# A nanobody against a bacterial thioredoxin-like fold protein

The starting design is a nanobody that sits against its target, a bacterial thioredoxin-like fold domain-containing protein, using all three CDRs and part of its framework.

Target: MLSIKVLGPGCANCRKLEEVAREAVAATGVEAEIAKVTDMQQIIAYDVLKTPGLVINDKLVSSGRIPTPASVAEWIRAAA

Starting design: ELQLVESGGGLVQAGGSLTVSCAASGDISGIYFMGWSRQAPGKERELVAEILSDGSIKYADTVKGRFTISRDNAKNTLYLQMNSLKPEDTAMYYCAALKWYGDIAKFHWGQGTQVTVSG

Here is the predicted structure of the unmutated complex.
Amino acid sequence: MLSIKVLGPGCANCRKLEEVAREAVAATGVEAEIAKVTDMQQIIAYDVLKTPGLVINDKLVSSGRIPTPASVAEWIRAAA
Amino acid sequence: ELQLVESGGGLVQAGGSLTVSCAASGDISGIYFMGWSRQAPGKERELVAEILSDGSIKYADTVKGRFTISRDNAKNTLYLQMNSLKPEDTAMYYCAALKWYGDIAKFHWGQGTQVTVSG
Repeated sequence: MLSIKVLGPGCANCRKLEEVAREAVAATGVEAEIAKVTDMQQIIAYDVLKTPGLVINDKLVSSGRIPTPASVAEWIRAAA
Repeated sequence: ELQLVESGGGLVQAGGSLTVSCAASGDISGIYFMGWSRQAPGKERELVAEILSDGSIKYADTVKGRFTISRDNAKNTLYLQMNSLKPEDTAMYYCAALKWYGDIAKFHWGQGTQVTVSG
């Protein structure tokens, strides 16, 4: 099961990134868990400089932007 | 650009007290989070205290009851009052802020101030 985390303080862009991640999971068919991370200690631990951040299996793959569902799907497939 | 400058670190005996300060300057608008993180040699960075824009405050379990975070909005200065200091509190202490830039937020870090607690 793939672990996907959306890092940020719960903003509109963080919610949009979560939607993009759900769309990408659906497109790949990969079994994945999507979680929001708003705890500042956990966010800081990923060394993210800008939010929203996207983490797949403990690797930060995007920061400070909302990638396309296609890009996220490619990252999901590579991590699967 | 938001700039953060820490001061007030030094050498203190175990059981003592020390206050560190973080002066914020430049564009201070849109700060969501401010906090104190520390890192000792060979250890991972630890967020010890935070204050959010809504006024909520959190502490790491390792410092609860001993450390107090506060903010002076008139001076744009964040404080960490450290009481009952222990040798394990020895670390470089960094001020951090998370600031909104339109639709994203960016972390800003100070240079750090060294706190050394001798037994």

Numbering is sequential along each chain, not by an antibody scheme. The binder's CDR3 runs beside a target loop, with backbone hydrogen bonds from Ala105 to target Thr51 and from Phe107 to target Leu49. Binder Phe33, Leu47 and Phe107 gather around Met40 and Ile44 on a target helix, while binder Lys58 forms a salt bridge with target Asp39.

All structures and changes in binding here come from computation, not experiment. Each mutant is made from, and compared with, the current lead, initially the starting design.

1. K106R replaces a CDR3 lysine that lies against target Lys50. Predicted affinity decreases sharply, and the nanobody cannot be placed reliably. The charge is unchanged, so arginine's bulkier end may be hard to accommodate in this version of the loop.

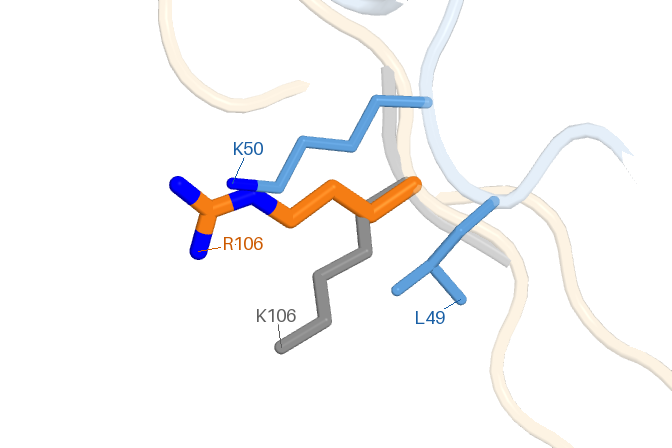
K106R overlaid on the earlier pose near target Leu49 and Lys50, with the old side chain gray, the new one orange and target residues blue. Only one of the repeated predictions is pictured each time, with dashes for its possible hydrogen bonds; a bond that most other predictions lack is treated as absent in the text.

2. Y32F+E50M alters CDR1 Tyr32, which touches target Pro9, and CDR2 Glu50, which touches target Met40. The pair is predicted to weaken binding greatly. No dependable pose emerges. Both substitutions remove polar groups, but their effects cannot be separated.

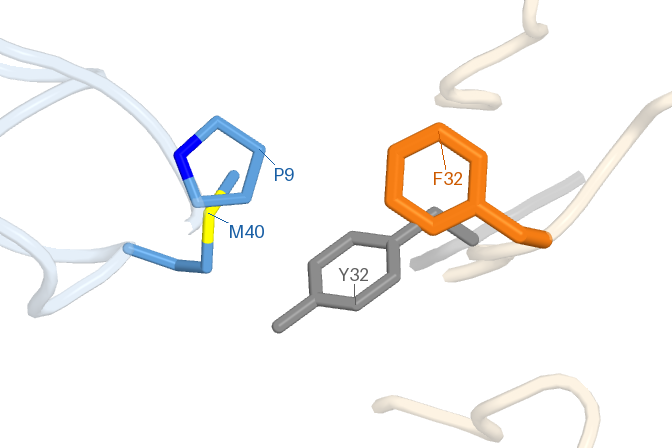
Y32F with target Pro9 and Met40.

3. A105G+K106R changes the alanine bonded to target Thr51 and the lysine beside target Lys50. Predicted affinity increases, and this becomes the current lead. Gly105 keeps the backbone pairing and adds a hydrogen bond to Thr51, while Arg106 rests against Lys50. Since K106R alone fares badly, glycine makes the difference when arginine is present, perhaps by letting the backbone settle closer to the target.

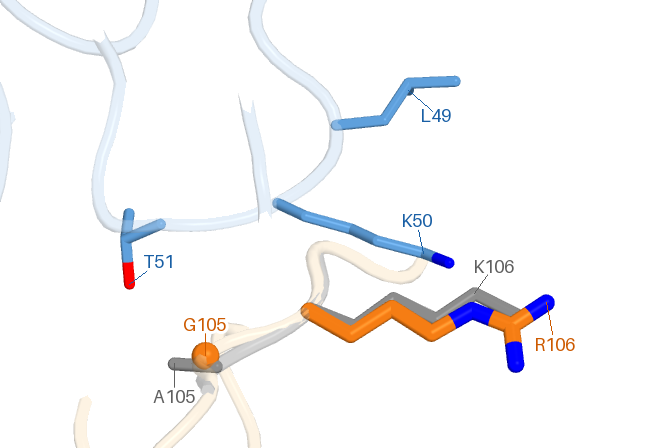
A105G+K106R with target Leu49, Lys50 and Thr51.

4. G105S adds a small polar side chain where the binder's backbone bonds to target Thr51. The mutant is a far poorer predicted binder, with no well-defined placement. Serine may crowd the paired backbones or disfavor a conformation open to glycine.

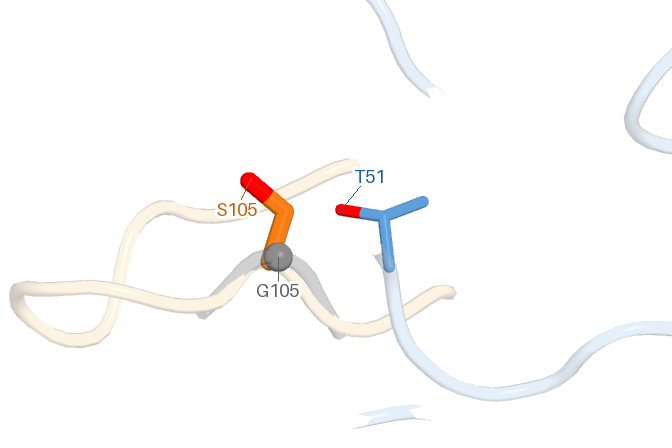
G105S overlaid on the earlier pose, beside target Thr51.

5. F33V+G105S shrinks the CDR1 ring touching target Met40 and Ile44 and again replaces the glycine at target Thr51. Predicted affinity falls steeply, and the pose is uncertain. G105S does this by itself, so the effect of valine is unknown.

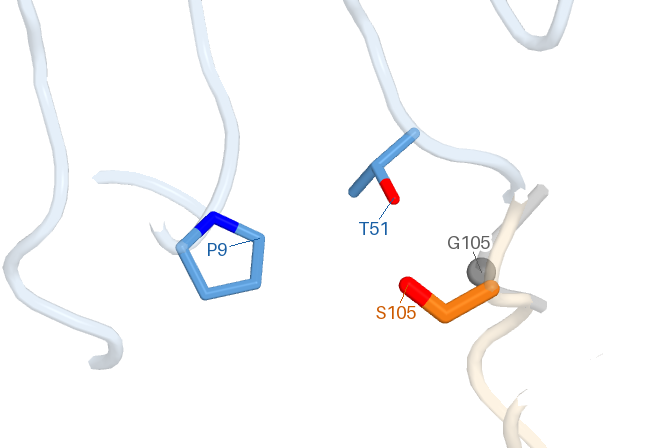
G105S overlaid on the earlier pose, with target Pro9 and Thr51.

6. L98A shortens a CDR3 leucine that contacts target Pro9 and Met40 in the current lead. This is predicted to weaken binding. Alanine loses Pro9 and only grazes Met40, probably leaving a gap between these nonpolar residues.

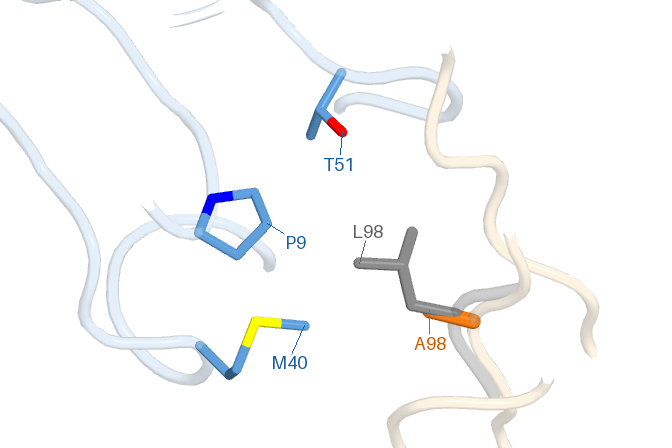
L98A with target Pro9, Met40 and Thr51.

7. I57T changes a CDR2 isoleucine that has no consistent contact with the target. Predicted affinity decreases greatly, and no reliable complex is found. The contacts do not explain this result.

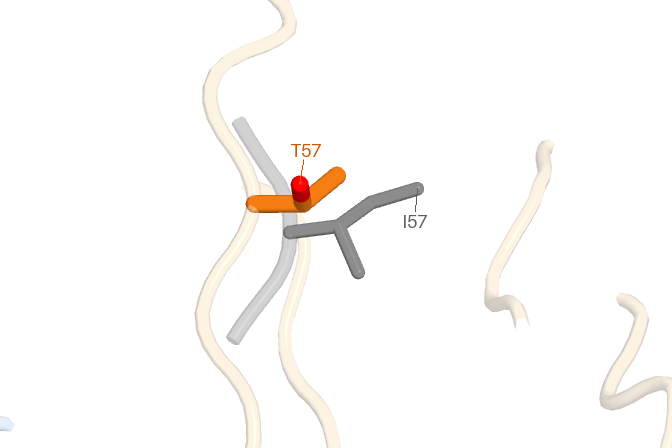
I57T, with no target residue near enough to draw.

8. F107R puts a charge in place of the ring nestled among target Met40, Ile43, Ile44, Val48 and Leu49. Predicted affinity is about unchanged, and the current lead stays. The nanobody, however, adopts a different pose, with Arg107 touching and hydrogen-bonding to target Glu31. The result therefore does not show that arginine suits the original hydrophobic patch.

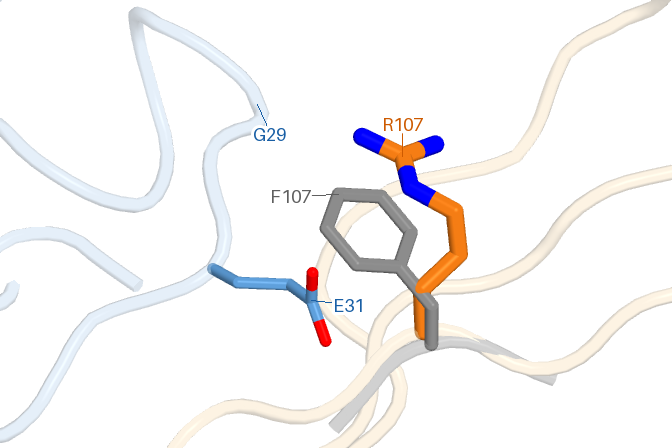
F107R near target Gly29 and Glu31, with the old binder overlaid on the new pose.

9. W100M exchanges a CDR3 tryptophan touching target Pro9 and Cys11 for methionine. It is predicted to strengthen binding greatly and joins A105G+K106R in the current lead. Met100 keeps only the Pro9 contact, and binder Arg106 now lies near the like charge of target Lys50. Neither change explains the gain, though a slim, flexible side chain may fit this loop more easily than a rigid indole.

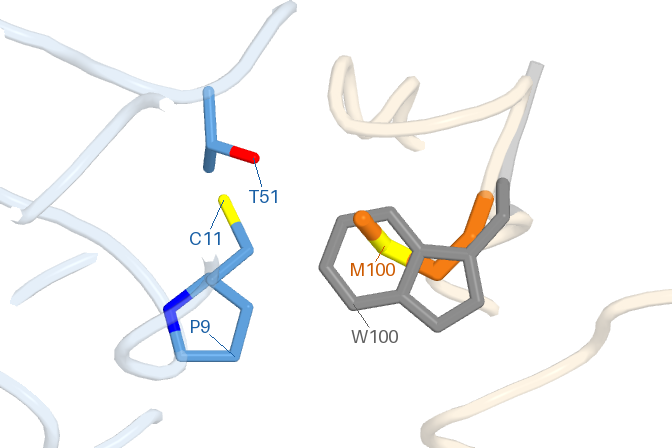
W100M with target Pro9, Cys11 and Thr51.

10. G105Q puts a long polar side chain on the residue bonded to target Thr51. Predicted affinity drops sharply, leaving no trustworthy pose. As with serine, a lack of room beside the target backbone is a likely cause.

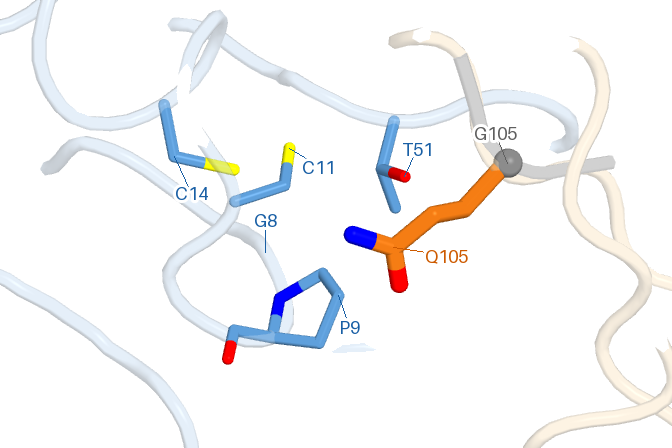
G105Q overlaid on the earlier pose, with target Pro9, Cys11, Cys14 and Thr51.

11. Y32A+F33H removes the ring on target Pro9 and makes the ring on target Met40 and Ile44 more polar. The result is a much poorer predicted binder whose position is unresolved. Lost nonpolar contact is plausible, but either substitution could be responsible.

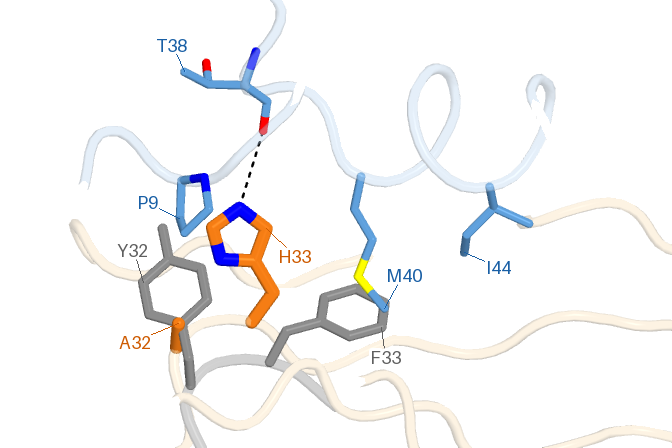
Y32A+F33H with target Pro9, Thr38, Met40 and Ile44.

12. L98A+F107R changes the leucine spanning target Pro9 and Met40 and the phenylalanine in the adjoining hydrophobic patch. Together they are predicted to weaken binding severely. Neither the usual pose nor that of mutant 8 is reliably recovered, perhaps because too much nonpolar surface is gone from CDR3.

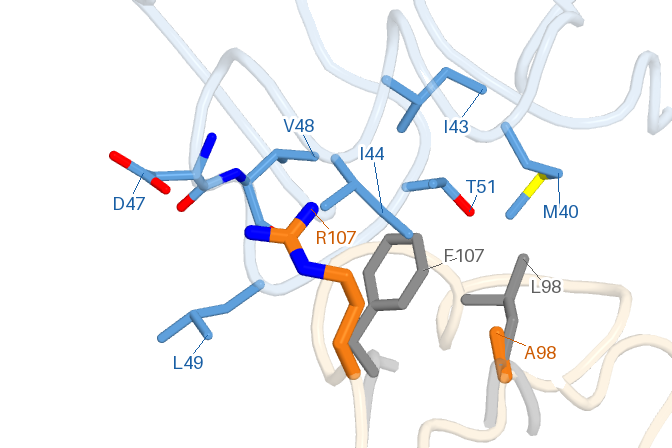
L98A+F107R overlaid on the earlier pose, with target Met40, Ile43, Ile44 and Leu49.

13. D103T+F107D replaces the CDR3 aspartate touching target Asn13 and puts an acid in place of the ring beside target Ile43 and Ile44. Predicted affinity decreases steeply, with no convincing placement. Burying a carboxylate in that patch should be costly, although neither substitution is tested alone.

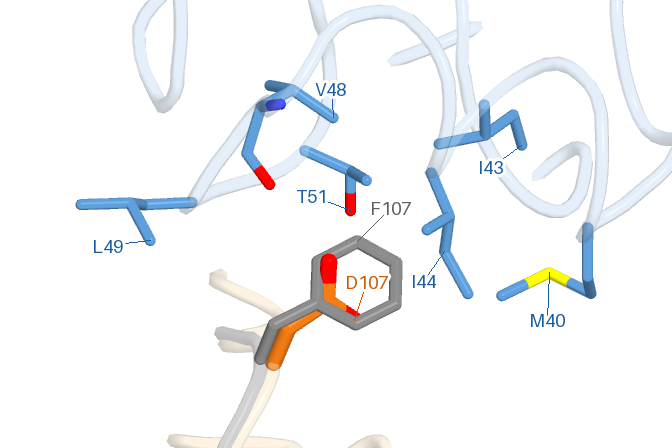
F107D overlaid on the earlier pose, with target Met40, Ile43, Ile44 and Val48.

14. L98A again trims the leucine on target Pro9 and Met40, now with Met100 in the binder. The loss in predicted affinity is large. Ala98 scarcely reaches Met40, and binder Glu50, Met100 and Asp103 lose their respective contacts with target Met40, Pro9 and Asn13. Leucine seems to help seat its neighbors as well as fill space.

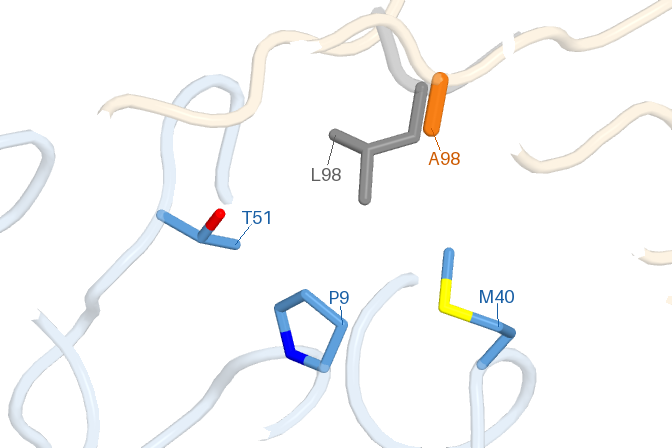
L98A beside target Pro9, Met40 and Thr51.

15. D103L swaps the aspartate against target Asn13 for a nonpolar residue of similar shape. This mutant is a poorer predicted binder. Leucine still touches Asn13, but is probably a less suitable neighbor for its polar amide.

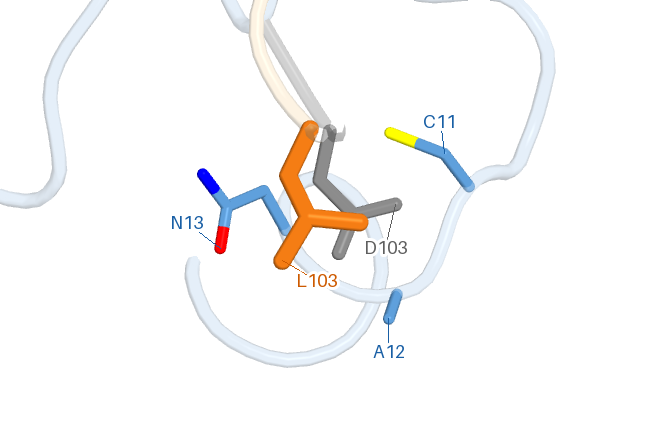
D103L with target Cys11, Ala12 and Asn13.

16. D103Y+F107V enlarges the residue at target Asn13 and shrinks the one covering the hydrophobic patch around target Ile44. Predicted binding is much weaker, and the arrangement of the complex is unclear. Valine may underfill the patch, though tyrosine could also contribute.

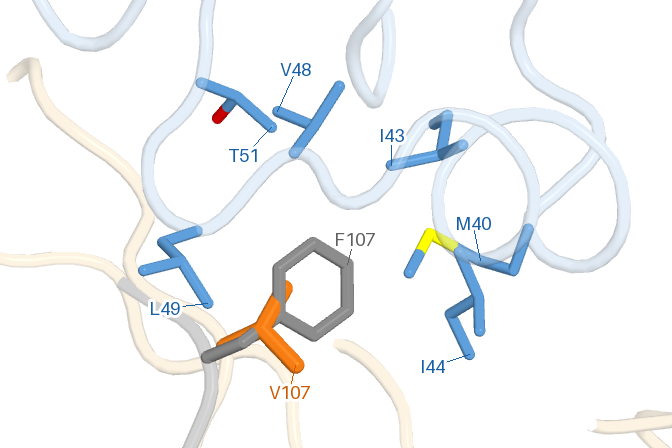
F107V with target Met40, Ile43, Ile44, Val48 and Leu49.

17. L52Q+F107V combines the same ring replacement with a change to a CDR2 leucine that just brushes target Met40. Predicted affinity decreases greatly. Gln52 makes no lasting contact. Val107 keeps the backbone bond to target Leu49, but its side chain reaches only Met40. Binder Phe33 loses target Ile44, binder Glu50 loses Met40, and the current lead's salt bridge from Arg45 to target Asp47 breaks. Backbone pairing seems insufficient without the ring, although L52Q may share the blame.

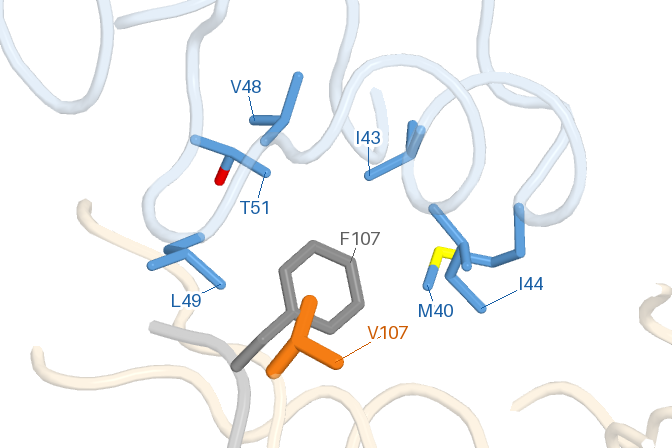
F107V beside target Met40, Ile43, Ile44, Val48 and Leu49.

18. L98I replaces the leucine on target Pro9 and Met40 with its isomer. This is predicted to weaken binding sharply, and no pose is well supported. Branching nearer the backbone may spoil the fit, suggesting that shape matters here as well as size.

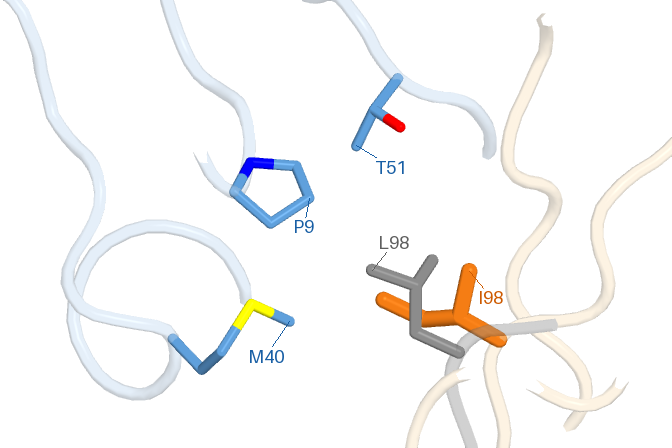
L98I with target Pro9, Met40 and Thr51.

The best design overall is mutant 9, which carries W100M+A105G+K106R. It is a far better predicted binder than the starting design, and its interface is modelled with moderate confidence.

Final design: ELQLVESGGGLVQAGGSLTVSCAASGDISGIYFMGWSRQAPGKERELVAEILSDGSIKYADTVKGRFTISRDNAKNTLYLQMNSLKPEDTAMYYCAALKMYGDIGRFHWGQGTQVTVSG

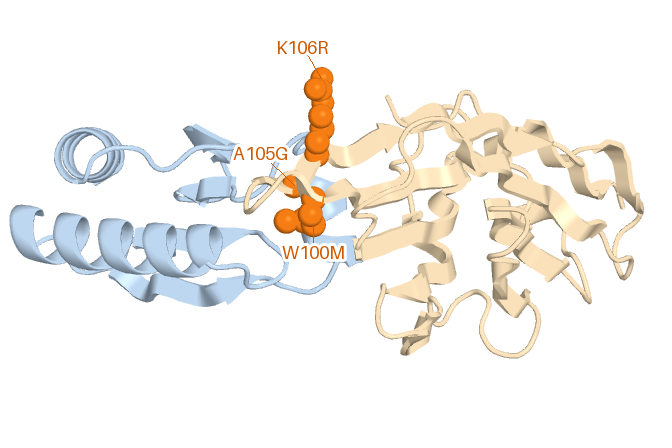
The final complex, with the target pale blue, the binder pale orange and side chains that differ from the start as orange spheres.

The predictions favor a binder that covers the hydrophobic surface around target Met40 and Ile44 while pairing its backbone with target Leu49 and Thr51. On the binder, that means phenylalanine at 107, leucine specifically at 98, and glycine at 105. Flexible methionine is preferred to tryptophan at 100, and aspartate to leucine at 103. Arg106 is accepted alongside Gly105, with no evidence that it helps by itself. The favored design also keeps the CDR1 rings at 32 and 33 and has salt bridges from Arg45 and Lys58 to target aspartates, though none of these is tested in isolation.

The predictions argue against adding a side chain at binder position 105, shortening or rebranching Leu98 and, less directly, putting a small or charged residue at 107. They also favor leaving binder Ile57 in place, even though it makes no steady contact with the target.